Shaping a minibinder for a Pseudomonas winged helix-turn-helix protein

The starting design is an 88-residue minibinder that rests helices 1 and 2 against a winged helix-turn-helix domain-containing protein from Pseudomonas. All structures and binding effects here are computed estimates that have not been tested by experiment.

Target sequence: ASLLLDPTRMCLIGDYKKLDVSFPEMKILEAFAETRNQILSHDEIARIMGLNITFYDPRALEKSISRLRGKIKGMYGTNAIQSIRGHGYRLVRGLISTA

Starting binder: MSRREREEEERRRTREESEQLYGELKEFLEYLKKKVKNPEDARNPRRYLRSIREWLGENRDNFSEEFLEEVEEILRESERYLEEVKRQ

On the binder's helix 1, E16 and Q20 meet the target's stretch from M49 to F55, while E24, E27, F28 and Y31 gather around the target's F23 and P24. On helix 2, D41 and R47 form salt bridges with the target's R9 and D20, and N44 hydrogen-bonds to the target's backbone. Every swap is made in the binder, and each variant is compared with the incumbent, the best design so far.

What does Y48->R do, given that the tyrosine lies across the target's M10, S22, F23 and P24? It is predicted to impair binding severely, and the variant finds no reliable placement on the target. A flexible, charged arginine is probably a poor substitute for a flat ring on this largely nonpolar patch.

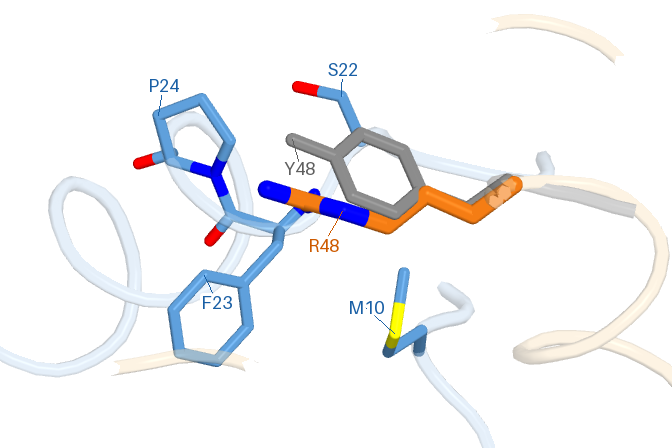
Y48->R is overlaid on the earlier pose by target M10, S22, F23 and P24, with the old side chain gray, the new one orange and target residues blue. Each close-up shows one of several predicted models, with close polar atoms joined by dashes; the text goes by what most predictions agree on, which may be fewer bonds.

How does G23->N fare, at a helix 1 position with no lasting hold on the target? The modelled interaction gets stronger, and the swap is carried forward. N23 hydrogen-bonds to the backbone of the target's G50, and the binder's Q20 settles against that glycine too. A small amide seems well suited to this exposed loop backbone.

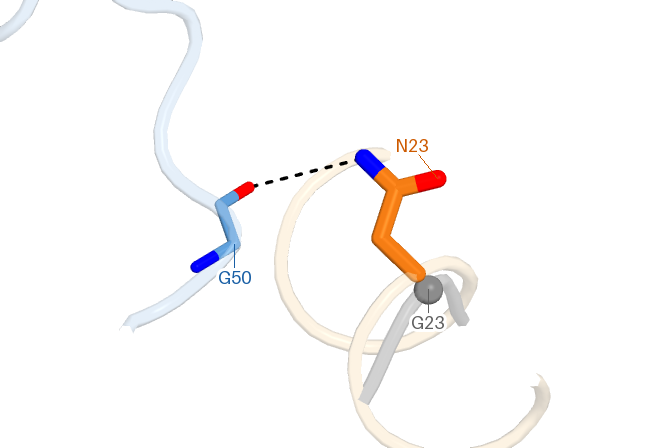
G23->N is shown beside target G50.

What follows from K35->R, where the helix 1 lysine only grazes the target's P7, T8 and E30? Predicted binding is essentially unchanged, so the incumbent stays. R35 forms a salt bridge with the target's E30, but the binder's Q20 leaves target G50 and N44 loses its hydrogen bond to target D20. These changes may cancel out.

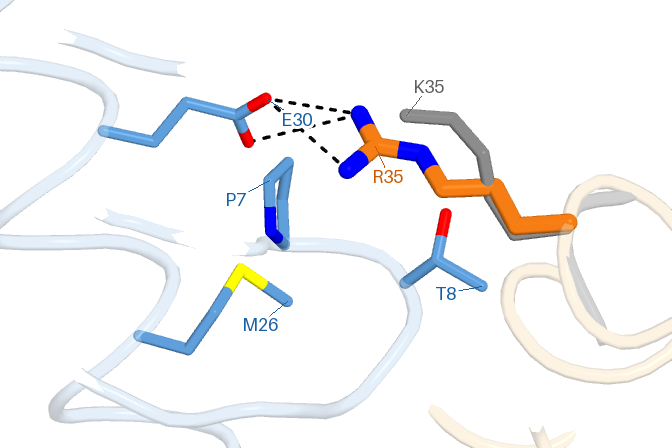
K35->R is shown with target P7, T8, M26 and E30.

And if that same lightly engaged lysine is changed by K35->N? The modelled interaction gets much weaker. N35 only brushes the target's T8, although the binder's Y31 gains a hydrogen bond to the backbone of target P7. A long, positive side chain near the target's E30 may matter more than the lysine's faint contacts suggest.

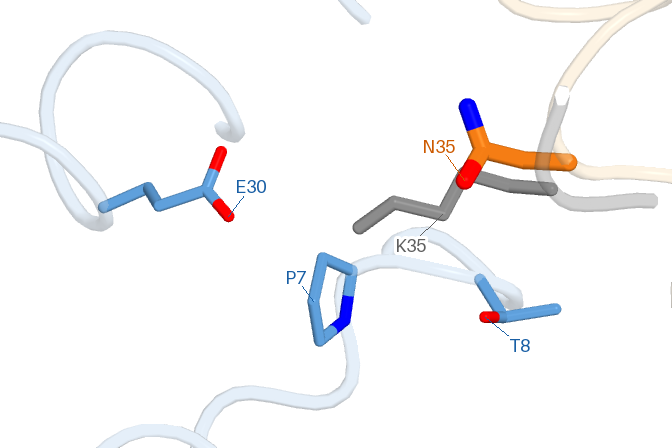
K35->N is shown with target P7, T8 and E30.

What is the effect of R47->N, which replaces the arginine paired with the target's D20? It is predicted to boost binding and joins the incumbent. N47 makes no persistent contact, but the binder's R43 takes over the salt bridge, and Y31 rests against target T8. The binder's N44 trades hydrogen bonds to target D20 and the R9 backbone for one to the V21 backbone. Position 43 may simply be the better place from which to reach D20.

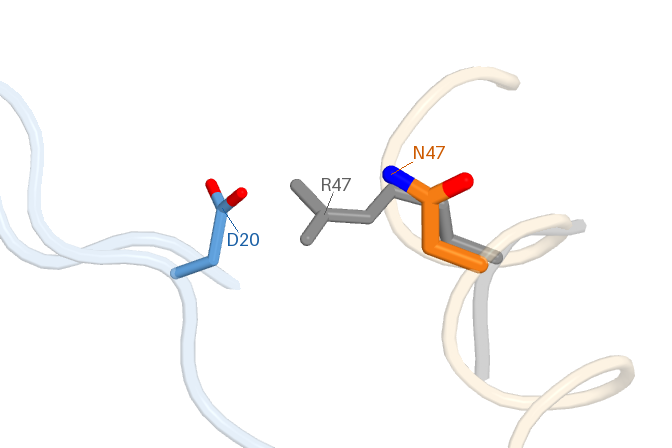
R47->N is shown near target D20.

How does P45->F/Y48->S play out, with both old residues touching the target's M10 and the tyrosine also covering S22, F23 and P24? The pair is predicted to diminish binding and is dropped. The binder docks differently, with F45 unengaged and S48 retaining only the target's M10. Losing the tyrosine ring is a plausible cause, though the two swaps cannot be separated.

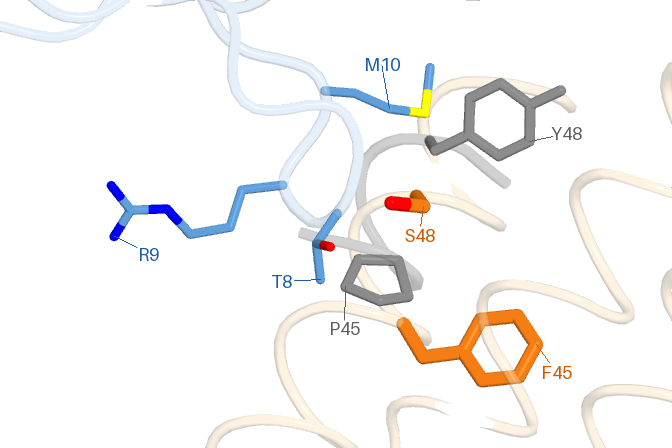
P45->F/Y48->S is shown with target T8, R9 and M10, the old binder overlaid on the new pose.

What comes of Y31->H/K35->R? The tyrosine hydrogen-bonds to the target's T8 backbone and contacts T8, M10, F23 and M26, while the lysine skims T8. Together the swaps are predicted to improve binding, and both are kept. H31 preserves the hydrogen bond and the contact with target T8 and F23, while R35 leans on target T8 and pairs with E30. Since K35->R alone was neutral in an earlier background, the smaller ring may help directly or by accommodating the arginine.

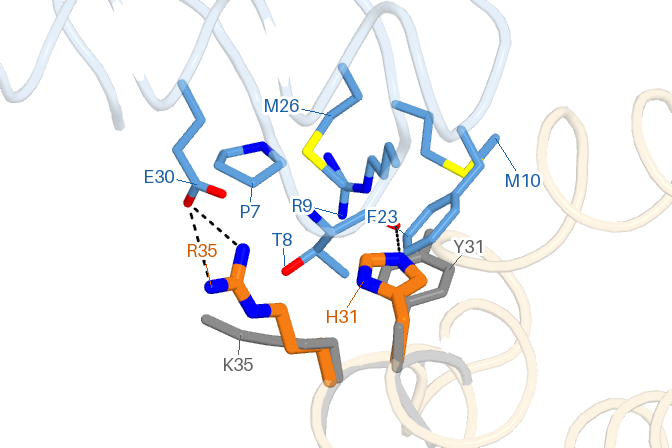
Y31->H/K35->R is shown with target residues including T8, M10, F23 and E30.

What happens with N47->R, which returns arginine to a position now out of steady contact with the target? The modelled interaction gets far weaker. R47 finds no partner, the binder's R43 loses its salt bridge to target D20, and E40 loses a backbone hydrogen bond to target R9. Arginines a helical turn apart may repel each other, which would also fit the earlier gain from removing this one.

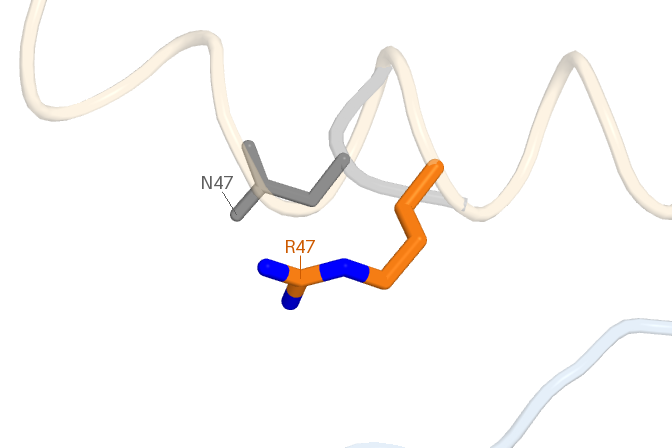
N47->R is shown, with no target residue near enough to draw.

Where does Q20->E/R35->Y lead? The glutamine hydrogen-bonds to the target's M49 backbone and lies against G50 and L51, and the arginine touches target T8 and pairs with E30. The variant is predicted to impair binding and is set aside. Both new residues keep the packing, but the hydrogen bond and salt bridge disappear. Glutamate cannot donate to a backbone carbonyl and tyrosine has no positive charge, so either may contribute. New links from the binder's H31 to the target's P7 backbone and from E40 to target R9 apparently fall short of compensating.

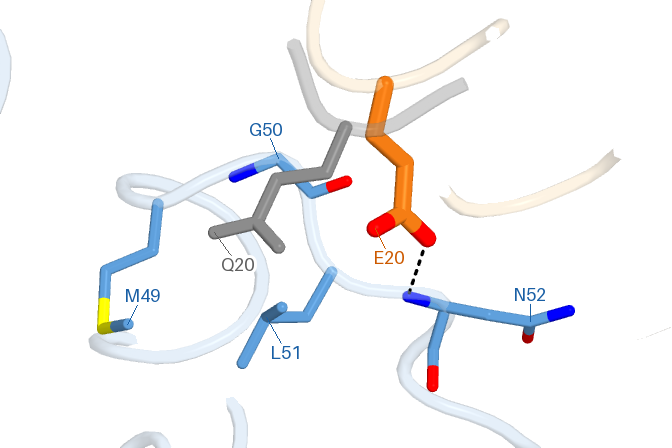
Q20->E is shown with target M49, G50, L51 and N52.

What about T14->V, at a helix 1 site that does not engage the target? The modelled interaction holds about level, and the incumbent keeps its threonine. Valine is similar in size and likewise stays clear of the target, which probably explains the indifference.

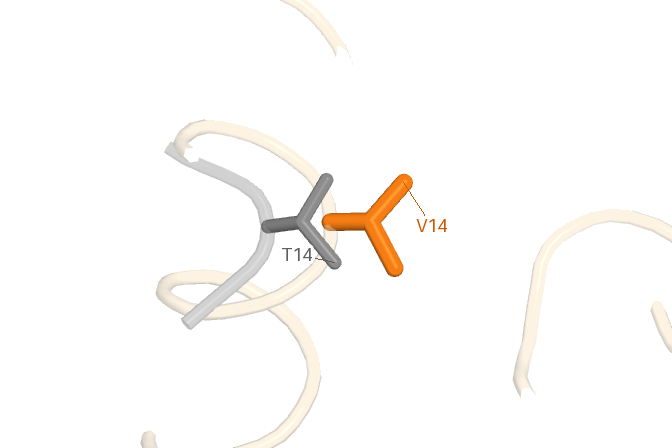
T14->V is shown, with no target residue in drawing range.

How does the design respond to E27->G/P45->N, where the glutamate touches the target's F23 and pairs with its K27, and the proline contacts its M10? The combination is predicted to boost binding and becomes the incumbent. G27 scarcely reaches target F23, but N45 hydrogen-bonds to the target's T8 backbone. The binder's H31 gives up its own bond there and contacts target M10, while N23 re-engages target G50 and Q20 loses its bond to target M49. The new amide may fit the target's loop better, though neither swap can be credited alone.

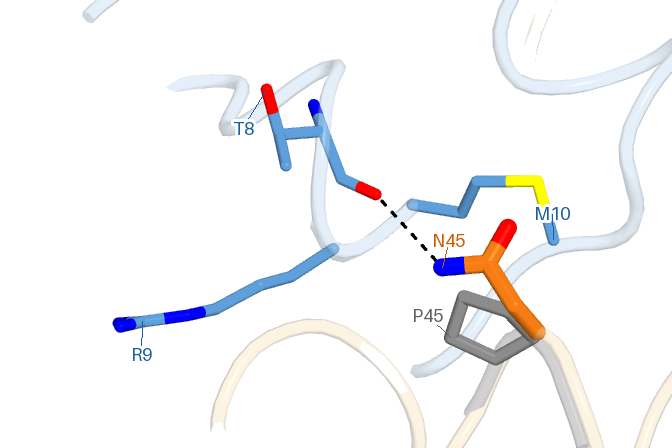
P45->N is shown with target T8, R9 and M10.

What does N44->L bring, replacing an amide that hydrogen-bonds to the backbone of the target's M10 and V21 and touches D20? It is predicted to diminish binding sharply. L44 lies against the target's R9, C11 and K18 instead. The binder also loses the R43 salt bridge, Q20's contact with target G50 and Y48's with target P24. Leucine's side chain cannot hydrogen-bond, so the asparagine probably serves as an anchor that aligns the wider interface.

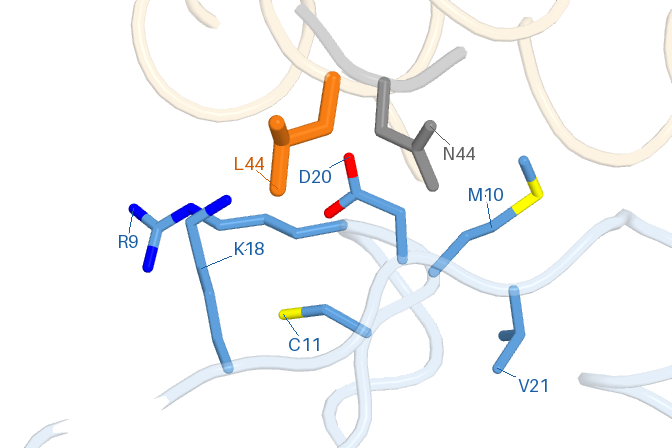
N44->L is shown with target R9, M10, C11, K18, D20 and V21.

How does E16->P/R35->I turn out, when the glutamate grazes the target's F55, Y56 and D57 and the arginine meets its T8 and E30? The modelled interaction gets much weaker, and the binder adopts another pose. P16 is out of contact, and I35 keeps target T8 without the salt bridge. Proline may distort helix 1, and the missing charge could add to the damage.

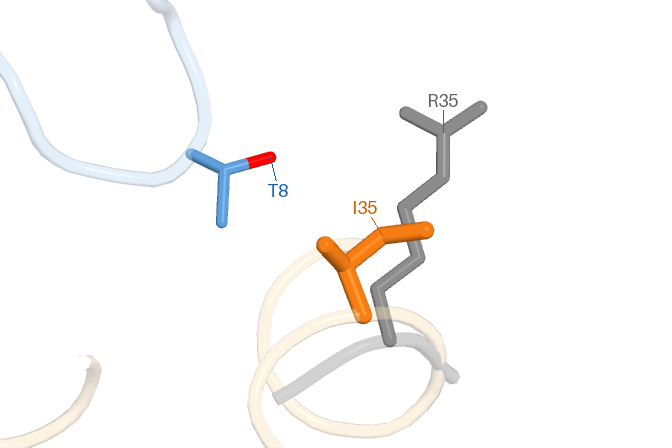
R35->I is shown with target T8, the old binder overlaid on the new pose.

What results from Y48->F, which removes just the hydroxyl from the ring covering the target's M10, S22, F23 and P24? The swap is predicted to impair binding greatly. The pose shifts, F48 holds only target M10, and the binder's Q20 and N23 let go of target L51 and G50, respectively. The hydroxyl may help seat the ring, but no specific hydrogen bond accounts for its importance.

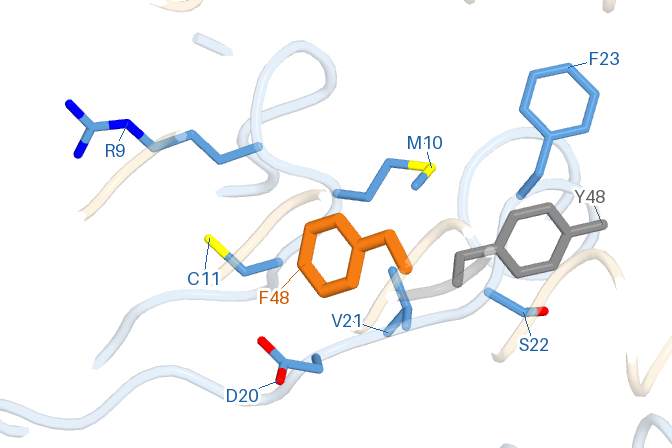
Y48->F is shown with target residues including M10, V21, S22 and F23.

What do we get from E19->P/E40->D, where E19 rests on the target's N52 and E40 lightly touches its R9? Binding is predicted to diminish steeply. The binder sits in a different pose, with neither new residue holding the target. A proline within helix 1 is again suspect, although the shorter reach of aspartate may also count.

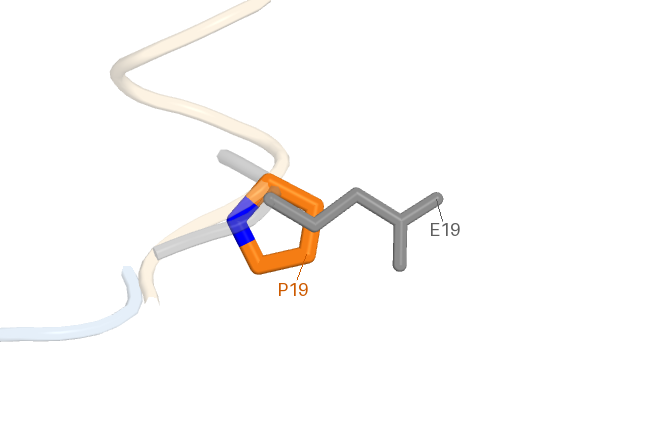
E19->P is shown with the old binder overlaid on the new pose and no target residue near enough to draw.

How does Q20->L/Y48->F compare, given that the glutamine lies against the target's G50 and L51 and the tyrosine spans its M10, S22, F23 and P24? The modelled interaction gets far weaker. Both replacements keep those partners, so the contacts do not explain the loss. Y48->F was already very costly alone, and the leucine offers no rescue.

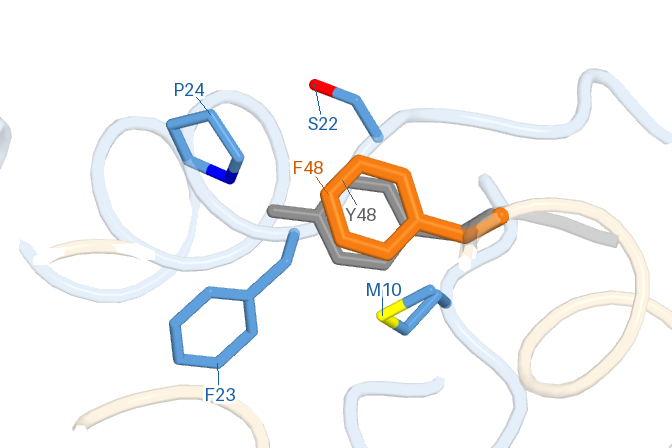
Y48->F is shown with target M10, S22, F23 and P24.

What is the consequence of E16->A, trimming a side chain that only skirts the target's F55, Y56 and D57? It is predicted to leave binding about the same and is not adopted. A16 makes no lasting contact, which suggests the glutamate contributes little. If the earlier E16->P contributed to that variant's decline, backbone strain is thus a likelier reason than the missing glutamate.

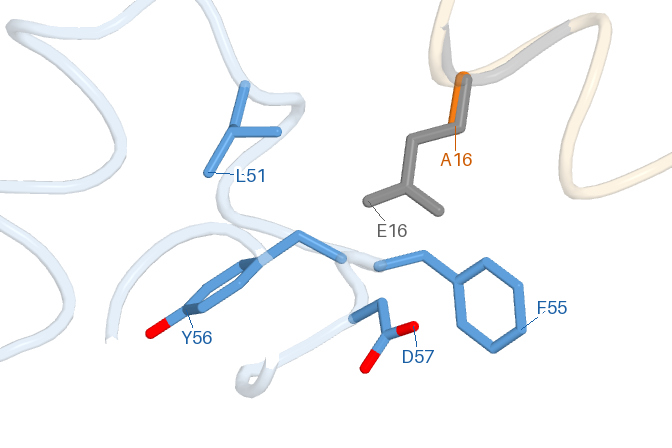
E16->A is shown with target L51, F55, Y56 and D57.

What does E24->W do, where the glutamate sits against the target's P24? It is predicted to impair binding drastically, and the variant has no dependable docked position. The bulky indole probably cannot fit where helix 1 passes close to the target.

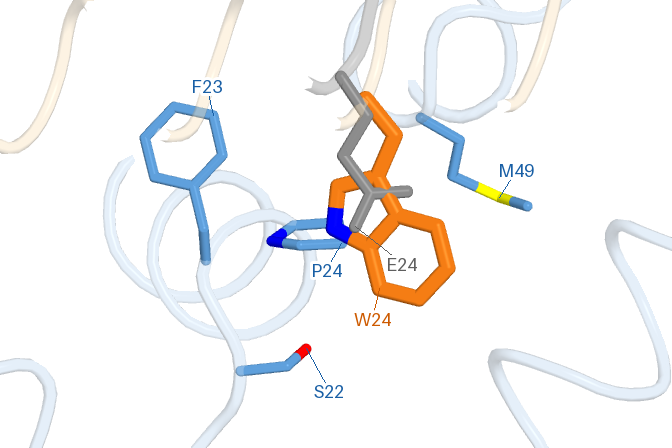
E24->W is overlaid on the earlier pose by target S22, F23, P24 and M49.

The best design overall carries G23->N/E27->G/Y31->H/K35->R/P45->N/R47->N. It is predicted to bind far more strongly than the starting design, with a confidently modelled interface.

Final binder: MSRREREEEERRRTREESEQLYNELKGFLEHLKKRVKNPEDARNNRNYLRSIREWLGENRDNFSEEFLEEVEEILRESERYLEEVKRQ

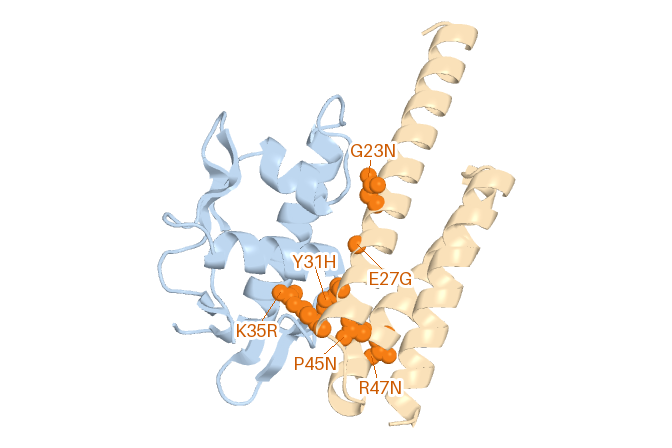
The whole final complex is shown with the target pale blue, the binder pale orange and side chains that differ from the start as orange spheres.

The predictions favor a binder that covers the target's M10, F23 and P24 with rings, namely F28, H31 and above all Y48, where even phenylalanine serves poorly. Around this patch they favor small amides that hydrogen-bond to the target's backbone: N44 at target M10 and V21, N23 at target G50 and, with less direct evidence, N45 at target T8.

At the edges, the favored designs match charges, pairing binder R35 with target E30, binder D41 with target R9 and binder R43 with target D20, while binder position 47 stays small and neutral. Binder positions 14 and 16 tolerate mild changes. The predictions argue against arginine at 47 beside R43, a nonpolar residue at 44, a bulky ring at 24, loss of the long positive side chain at 35 and, probably, proline within helix 1.